Side-chain changes in a nanobody designed against Mesotoga S23 ribosomal protein

The target is the S23 ribosomal protein from Mesotoga, or possibly one domain of it: MGKSFAKDVYELTSFFPSDEKFGLVAQLRRAAVSVVSNIAEGAGKKHKKDFDHFLYLARGSLNETVAQLEISFEFGYMNRDRLDHIEMKAESINKML

The starting binder is a nanobody, numbered sequentially rather than by an antibody scheme: QVQLQESGGGVVGPGGSLRLACAFSGRSVSAYSVAWFRQTPGEERDFVAAIRWDSGITSYGDFVEGRFTITRDNAKNTVNLQMNFLKPEDTADYYCAAADKRTSIFNPRYWGQGTQVTVSS

Predicted complex (target, then binder):
């Protein structure tokens, strides 16, 4: 689930204007990968409280990614259809965390 | 400048297939992304599929769900949309669109004239 979300962010941002390569594209990709990274790091922990901590961090990264996608929509870099699609994936991940 | 010419539209029965082509004419084709959109009367244009020419990276609208495939042909400077398992709700005018690297393909600068696809029961 998290890997599919990050893949969607990478595919979507590949169509953003080149001026955003080191701006919004870089930030979105880093945040999206952080969702996956935090879930994976949590899964490697022995203790439940450490596991829960990394899931909390994953939720934070997910919220950051969604906010940046909404900014991208407001800037005209994506349309409503693509935003709705990826936000539905984000909500599915949120429910699983 | 950039000119886009669609072809391949027509009438087909449910479950059938069509292949749309978009002929790209212009300079530096590799600097563009190309997409297909569709529109039914009285509705907004829906995103169908996009491809970056230089990398071949693609994106598809949710309703496609594996039924359509966008490809590029560098030798012919065309972008093709293979449409399989067509349904009556796929009936629409299909438009080819292009965006350079300074714009998003999701709000493209260049549009073709459109080609009609009709899926009749």
């Amino acid at each position: 689930m998290g890997k599919s979300f990050a893949k969607d962010v990478y595919e979507l941002t590949s169509f953003f204007p080149s001026d955003e390569k080191f701006g919004l594209v870089a930030q979105l990709r880093r945040a999206a990968v952080s969702v996956v990274s935090n879930i994976a790091e949590g899964a490697g922990k022995k203790h439940k409280k450490d596991f829960d901590h990394f899931l909390y961090l994953a939720r934070g990264s997910l919220n950051e990614t969604v906010a940046q996608l909404e900014i991208s929509f407001e800037f005209g870099y994506m349309n409503r259809d693509r935003l709705d699609h990826i936000e539905m994936k984000a909500e599915s991940i949120n429910k699983m965390l | 400048q950039v000119q886009l010419q669609e072809s391949g539209g027509g009438v087909v029965g449910p479950g059938g297939s069509l292949r749309l082509a978009c002929a790209f004419s212009g300079r530096s084709v590799s600097a563009y992304s190309v997409a297909w959109f569709r529109q039914t009367p009285g509705e907004e244009r829906d995103f169908v599929a996009a491809i970056r020419w230089d990398s071949g990276i693609t994106s598809y609208g949710d309703f496609v769900e594996g039924r359509f495939t966008i490809t590029r042909d560098n030798a012919k400077n065309t972008v093709n949309l293979q449409m399989n398992f067509l349904k009556p709700e796929d009936t629409a005018d299909y438009y080819c669109a292009a965006a350079d690297k300074r714009t998003s393909i999701f709000n493209p600068r260049y549009w073709g004239q459109g080609t009609q696809v009709t899926v009749s029961s």

However plausible they seem, the structures and binding effects described here are computed predictions, and none has been measured.

The first variant makes two changes in the binder's CDR3 loop, T103G and I105L, and is predicted to be severely damaging. In the starting design, which serves as the parent, Thr103 grazes target Phe15 and Pro17, while Ile105 rests against Phe15. The variant cannot be placed reliably on the target. Glycine may loosen the loop, and leucine reshapes a hydrophobic contact, but their effects cannot be separated here. The parent is kept.

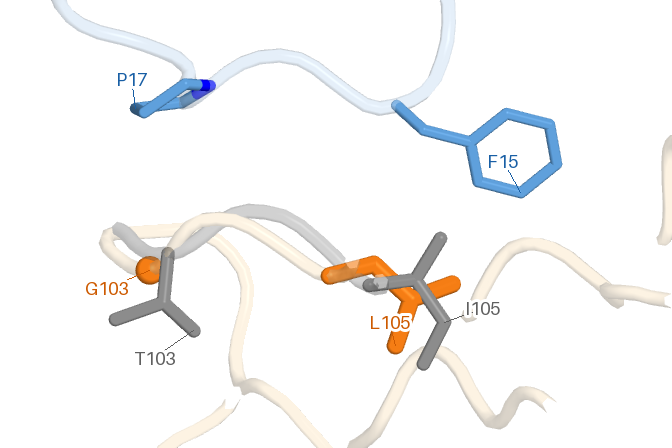
T103G and I105L near target Phe15 and Pro17, with old side chains in gray, new ones in orange and target residues in blue. Throughout, dashed lines are the polar contacts of just the one model drawn; some don't hold up in repeat predictions, and the text doesn't count them.

Pairing R52V in CDR2 with I105M in CDR3 is also predicted to be very damaging. Binder Arg52 lies against target Ser14 and Phe15 and hydrogen-bonds to the Ser14 backbone. Valine has neither the reach nor a side-chain donor for that job, and methionine puts a more flexible chain beside Phe15. Either could explain why no dependable binding arrangement emerges, and both are dropped.

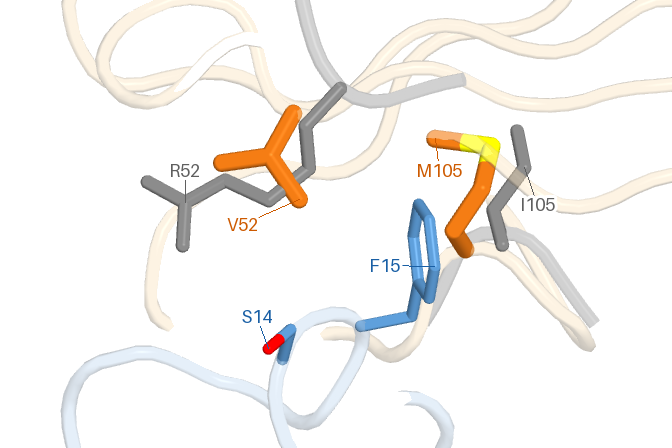
R52V and I105M beside target Ser14 and Phe15.

T103Q, alone in CDR3, is predicted to be tolerated, with no net change. Glutamine brushes target Phe15 and Pro17 just as threonine does, so its extra length finds no new partner. Elsewhere, binder Asn107 loses its hydrogen bond to the backbone of target Gly76, at little apparent cost. The parent stays.

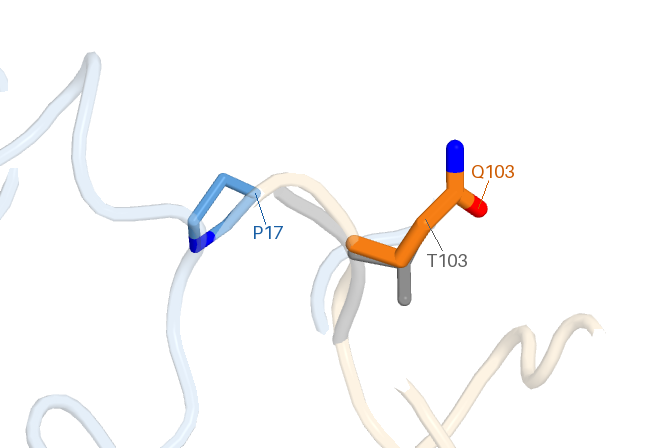
T103Q next to target Pro17.

For the CDR3 changes R102Y and F106V, the prediction is a strongly damaging effect. Binder Arg102 only skims target Pro17, but Phe106 nestles among target Leu12, Phe15, Tyr77, Met78 and Arg82. Valine is probably too small to fill this largely hydrophobic pocket, which would account for the lack of a convincing complex, although the new tyrosine may contribute. Neither change is retained.

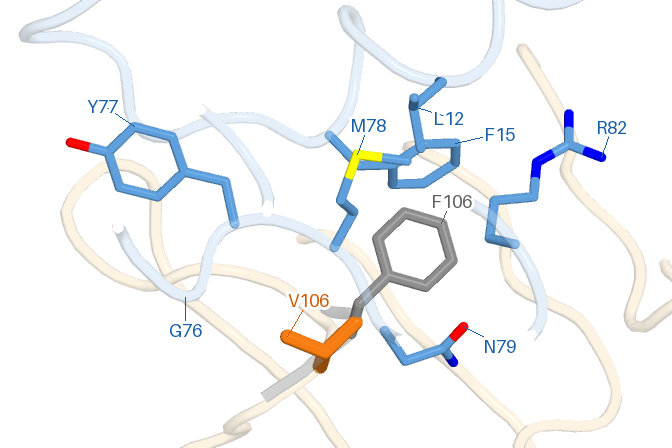
F106V among target Leu12, Phe15, Gly76, Tyr77, Met78, Asn79 and Arg82.

The CDR2 change I51Y is predicted to be highly damaging. Binder Ile51 makes only marginal contact with target Phe15, and the variant has no trustworthy placement, so contacts do not explain the size of the loss. One possibility is that the bulky ring disturbs the strand carrying binder Ala50 and Arg52, which both press on Phe15. Isoleucine remains.

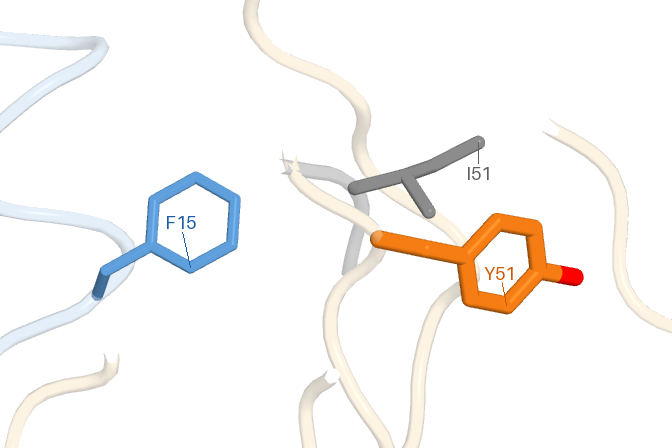
I51Y with target Phe15.

Next come A50M and I57H, both in CDR2, and together they are predicted to be severely damaging. In the parent, Ala50 sits against target Phe15 and Ile57 against target Ser14, whereas the variant finds no well-defined position. Methionine may crowd a space suited to a methyl group, or the polar histidine ring may fit poorly. The pair is discarded.

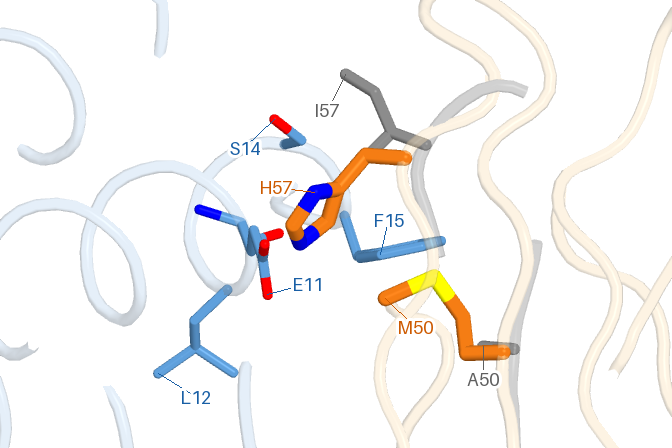
A50M and I57H, overlaid on the parent's pose, with target Glu11, Leu12, Ser14 and Phe15.

A variant carrying T103Y and F106H in CDR3 is predicted to be damaging. Binder Tyr103 stays as peripheral to target Phe15 and Pro17 as threonine. Binder His106 keeps contact with target Tyr77 and Met78 and adds Asn79, but lets go of Leu12, Phe15 and Arg82. Binder Ser104 now meets target Pro17, while the binder's framework Phe47 parts from target Arg82. The smaller, more polar ring seems to engage just one side of the pocket, though it is not tested alone. The starting design is still the parent.

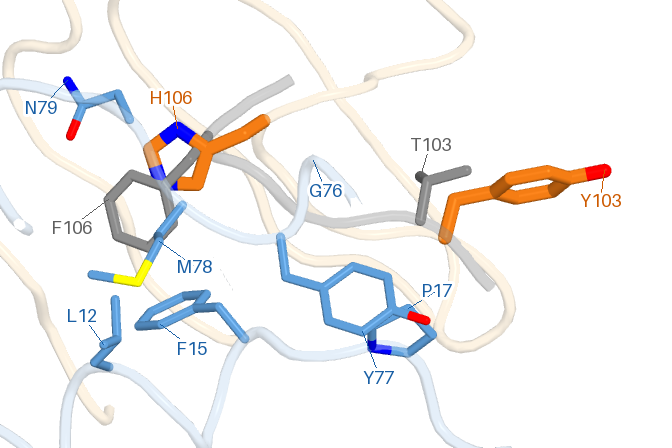
T103Y and F106H with target Leu12, Phe15, Pro17 and the stretch from Gly76 to Asn79.

The CDR3 combination of R102N and F106W is predicted to be advantageous. Binder Asn102, like the arginine it replaces, hardly reaches target Pro17. Binder Trp106 keeps all of phenylalanine's packing partners and adds target Phe16. It also hydrogen-bonds to the backbone of target Leu12 and, through its own backbone, to target Asn79. Tryptophan's indole offers a broader hydrophobic face and an NH donor, a good match for a greasy pocket with an available backbone carbonyl.

Nearby, binder Ser59 gains a hydrogen bond to target Glu11, and the backbones of binder Ile105 and target Phe15 become hydrogen-bonded. Packing is lost between binder Ile57 and target Ser14, and between binder Asp62 and target His85. The new contacts cluster around the tryptophan, but the gain belongs to the pair, and both changes pass into the new parent.

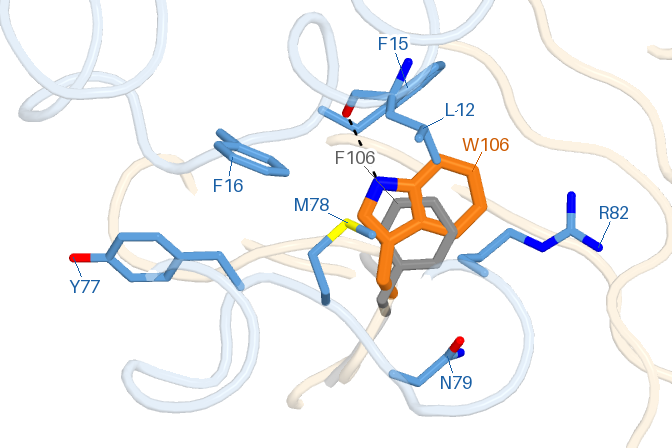
F106W among target Leu12, Phe15, Phe16, Tyr77, Met78, Asn79 and Arg82.

On this parent, S59G in CDR2 with K101L in CDR3 is predicted to be damaging. Glycine removes the hydroxyl that bonds to target Glu11, along with the close contact with target Phe15, and Ser33 in the binder's CDR1 also comes away from Phe15. Binder Leu101 preserves the main-chain hydrogen bonds to target Ser18 and adds some packing there. The loss at position 59 is the more visible explanation, although removing lysine's charge could matter too. Neither change is carried forward.

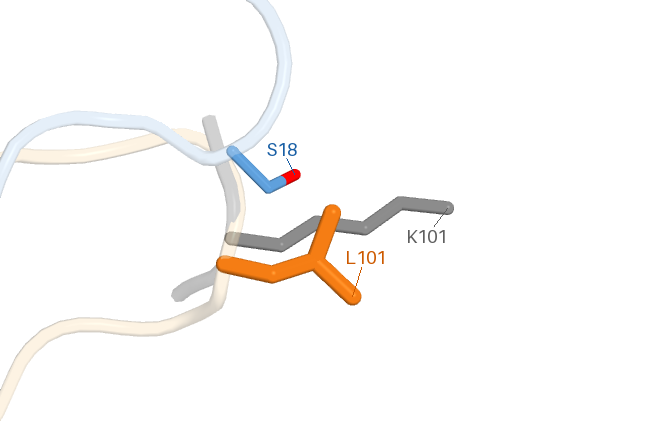
K101L beside target Ser18.

Combining I51V in CDR2 with T103I in CDR3 is predicted to be very damaging. The contacts offer no explanation: before and after, binder position 51 just grazes target Phe15, and position 103 grazes Phe15 and Pro17. Modest changes at lightly engaged positions are evidently not always safe. The parent is unchanged.

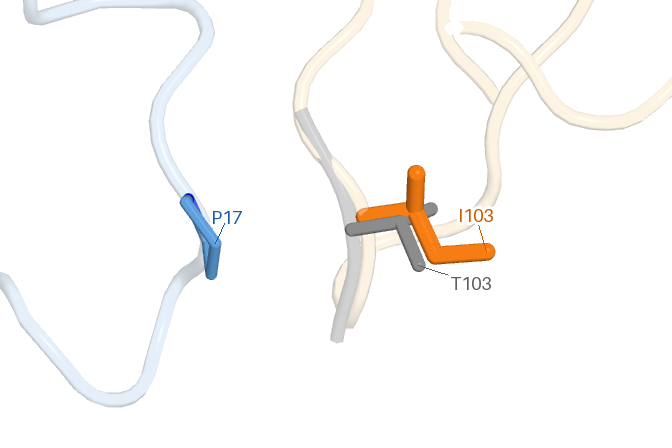
T103I near target Pro17.

With A50F in CDR2 and N107L in CDR3, the effect is again predicted to be strongly damaging. The parent's Asn107 hydrogen-bonds to the backbone of target Gly76 and Met78, which a leucine side chain cannot do, and a phenyl ring at position 50 may collide with target Phe15. No reliable complex is obtained, and the variant is set aside. Both enlargements of Ala50 so far have fared badly, but each comes with a second change.

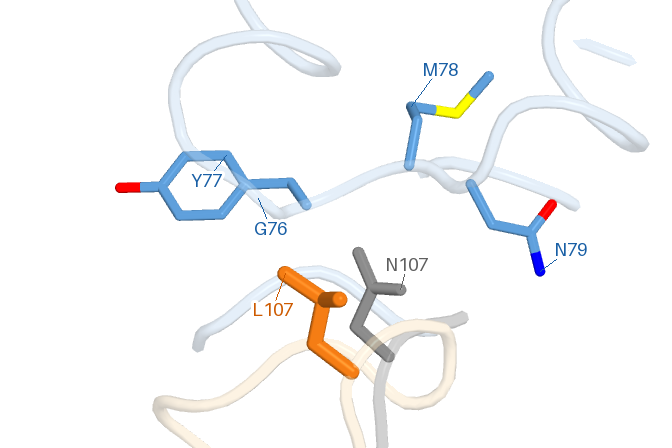
N107L, overlaid on the parent's pose, with target Gly76, Tyr77, Met78 and Asn79.

By itself, the CDR3 change I105L is predicted to be advantageous. Leucine retains both the backbone hydrogen bond to target Phe15 and the packing against it. Relative to the parent, binder Arg52 gains close contact with target Ser14, and binder Ser104 with target Pro17. Moving the side-chain branch one carbon farther from the backbone may let the loop settle more snugly. This change is also part of the first, unsuccessful variant, a reminder that a poor pair need not condemn each member. Leu105 joins Asn102 and Trp106 in the parent.

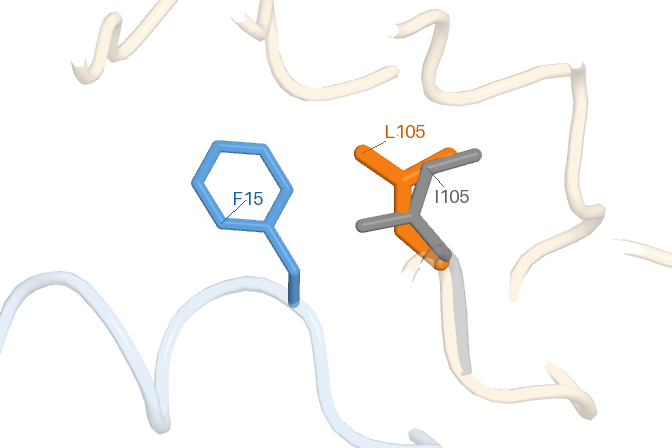
I105L against target Phe15.

I57V in CDR2 and T103G in CDR3 are together predicted to be tolerated, leaving the design about level with its parent. Binder Val57 lightly touches target Ser14 as well as the Phe15 that isoleucine skims. Gly103, like threonine, sits at the fringe of target Phe15, Phe16 and Pro17. No substantial contact is made or broken, and the changes are not adopted.

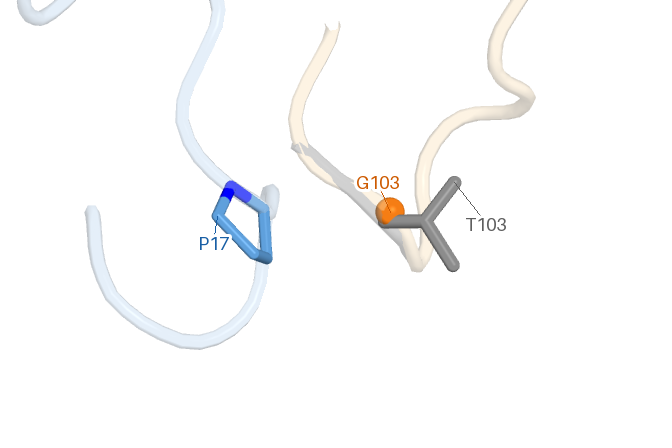
T103G beside target Pro17.

Taken alone, I57V is predicted to be neutral. Valine makes the same glancing contacts with target Ser14 and Phe15, and binder Asp62 regains packing with target His85 without a clear benefit. Isoleucine's extra carbon appears to contribute little here, but the parent keeps it.

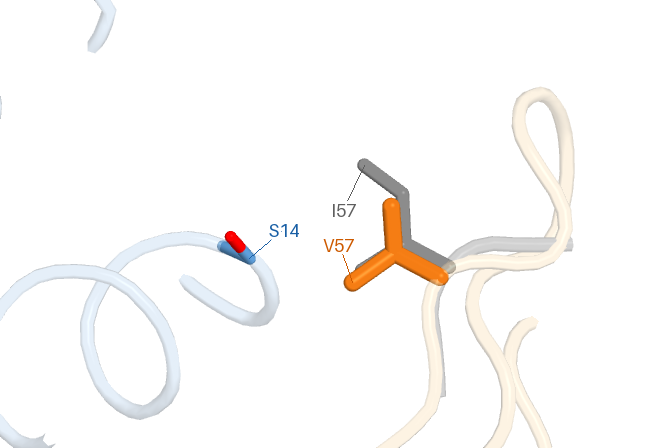
I57V next to target Ser14.

Another CDR2 change, S55G, is predicted to be tolerated, with neither gain nor loss. Neither serine nor glycine has a lasting contact with the target. Binder Ile57 settles onto target Ser14 and Phe15 while binder Ser33 loses its contact with Phe15, shifts that may offset each other. The parent stands.

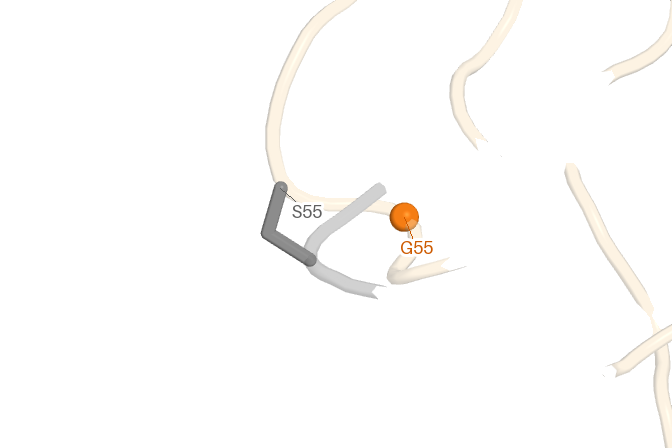
S55G, with no target residue close enough to be drawn.

The variant with S59N in CDR2 and K101Y in CDR3 is predicted to be severely damaging. Binder Ser59 hydrogen-bonds to target Glu11 and fits against Glu11 and Phe15, whereas asparagine makes only faint contact with those residues and with target Leu12 and Arg82. Binder Tyr101 keeps the backbone bonds to target Ser18, and Ile57 takes over from Arg52 in packing against target Ser14. Asparagine can donate hydrogen bonds, so the lost bond suggests that length and geometry matter as well as polarity. Lys101 is again replaced at the same time, however, and may share the blame. Both changes are dropped.

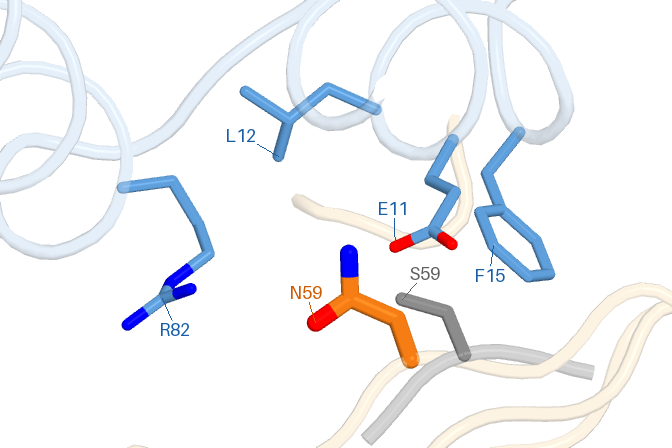
S59N among target Glu11, Leu12, Phe15 and Arg82.

As a single CDR3 change, T103G is predicted to be tolerated, with no real difference from the parent, and is not kept. Glycine and threonine alike only brush target Phe15, Phe16 and Pro17. Yet this variant contains both Gly103 and Leu105, the pair predicted to be so damaging in the starting design. The backgrounds differ only by R102N and F106W, so a better-anchored loop may accommodate what the original could not.

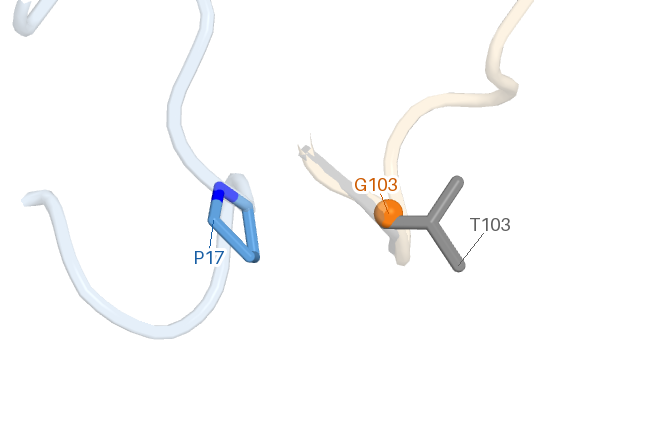
T103G with target Pro17.

The best design overall carries R102N, I105L and F106W, which together are predicted to be strongly advantageous compared with the start: QVQLQESGGGVVGPGGSLRLACAFSGRSVSAYSVAWFRQTPGEERDFVAAIRWDSGITSYGDFVEGRFTITRDNAKNTVNLQMNFLKPEDTADYYCAAADKNTSLWNPRYWGQGTQVTVSS

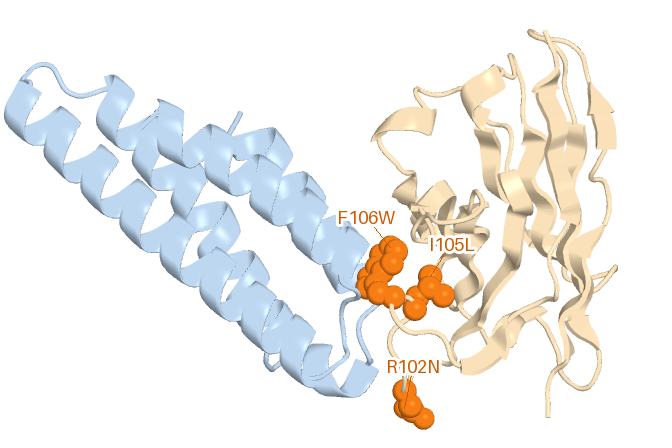
The whole final complex, with the target in pale blue, the binder in pale orange and the side chains changed by R102N, I105L and F106W as orange spheres.

Against this target, the predictions favor a binder that surrounds target Phe15 and fills the adjoining pocket lined by Leu12, Phe16, Tyr77, Met78 and Arg82. Binder position 106 appears to want a large aromatic side chain, best of all tryptophan with its additional hydrogen bond, while variants with valine or histidine there fare worse. With that tryptophan in place, leucine is preferred to isoleucine at 105. Binder Ser33, Ala50, Arg52 and Ser59 complete the enclosure of Phe15, and the paired changes suggest keeping position 50 small, 52 long and able to donate a hydrogen bond, and 59 a serine that can meet target Glu11.

The favored design also holds the target through polar contacts. Binder Ser104 and Asn107 bond to the backbone of the target's Gly76 to Met78 loop, and the backbone of binder Lys101 bonds to target Ser18. In the binder's framework, Phe47 leans on target Arg82, and Asp62 forms a hydrogen bond with target His85 and a salt bridge with Lys89. Small trims at binder positions 55 and 57 bring no predicted benefit, nor does glycine or glutamine at 103. The predictions argue against shrinking the pocket residue, adding bulk at 50 or 51, removing well-placed hydrogen-bonding side chains, and assuming that a change at the edge of the interface will be harmless in every combination.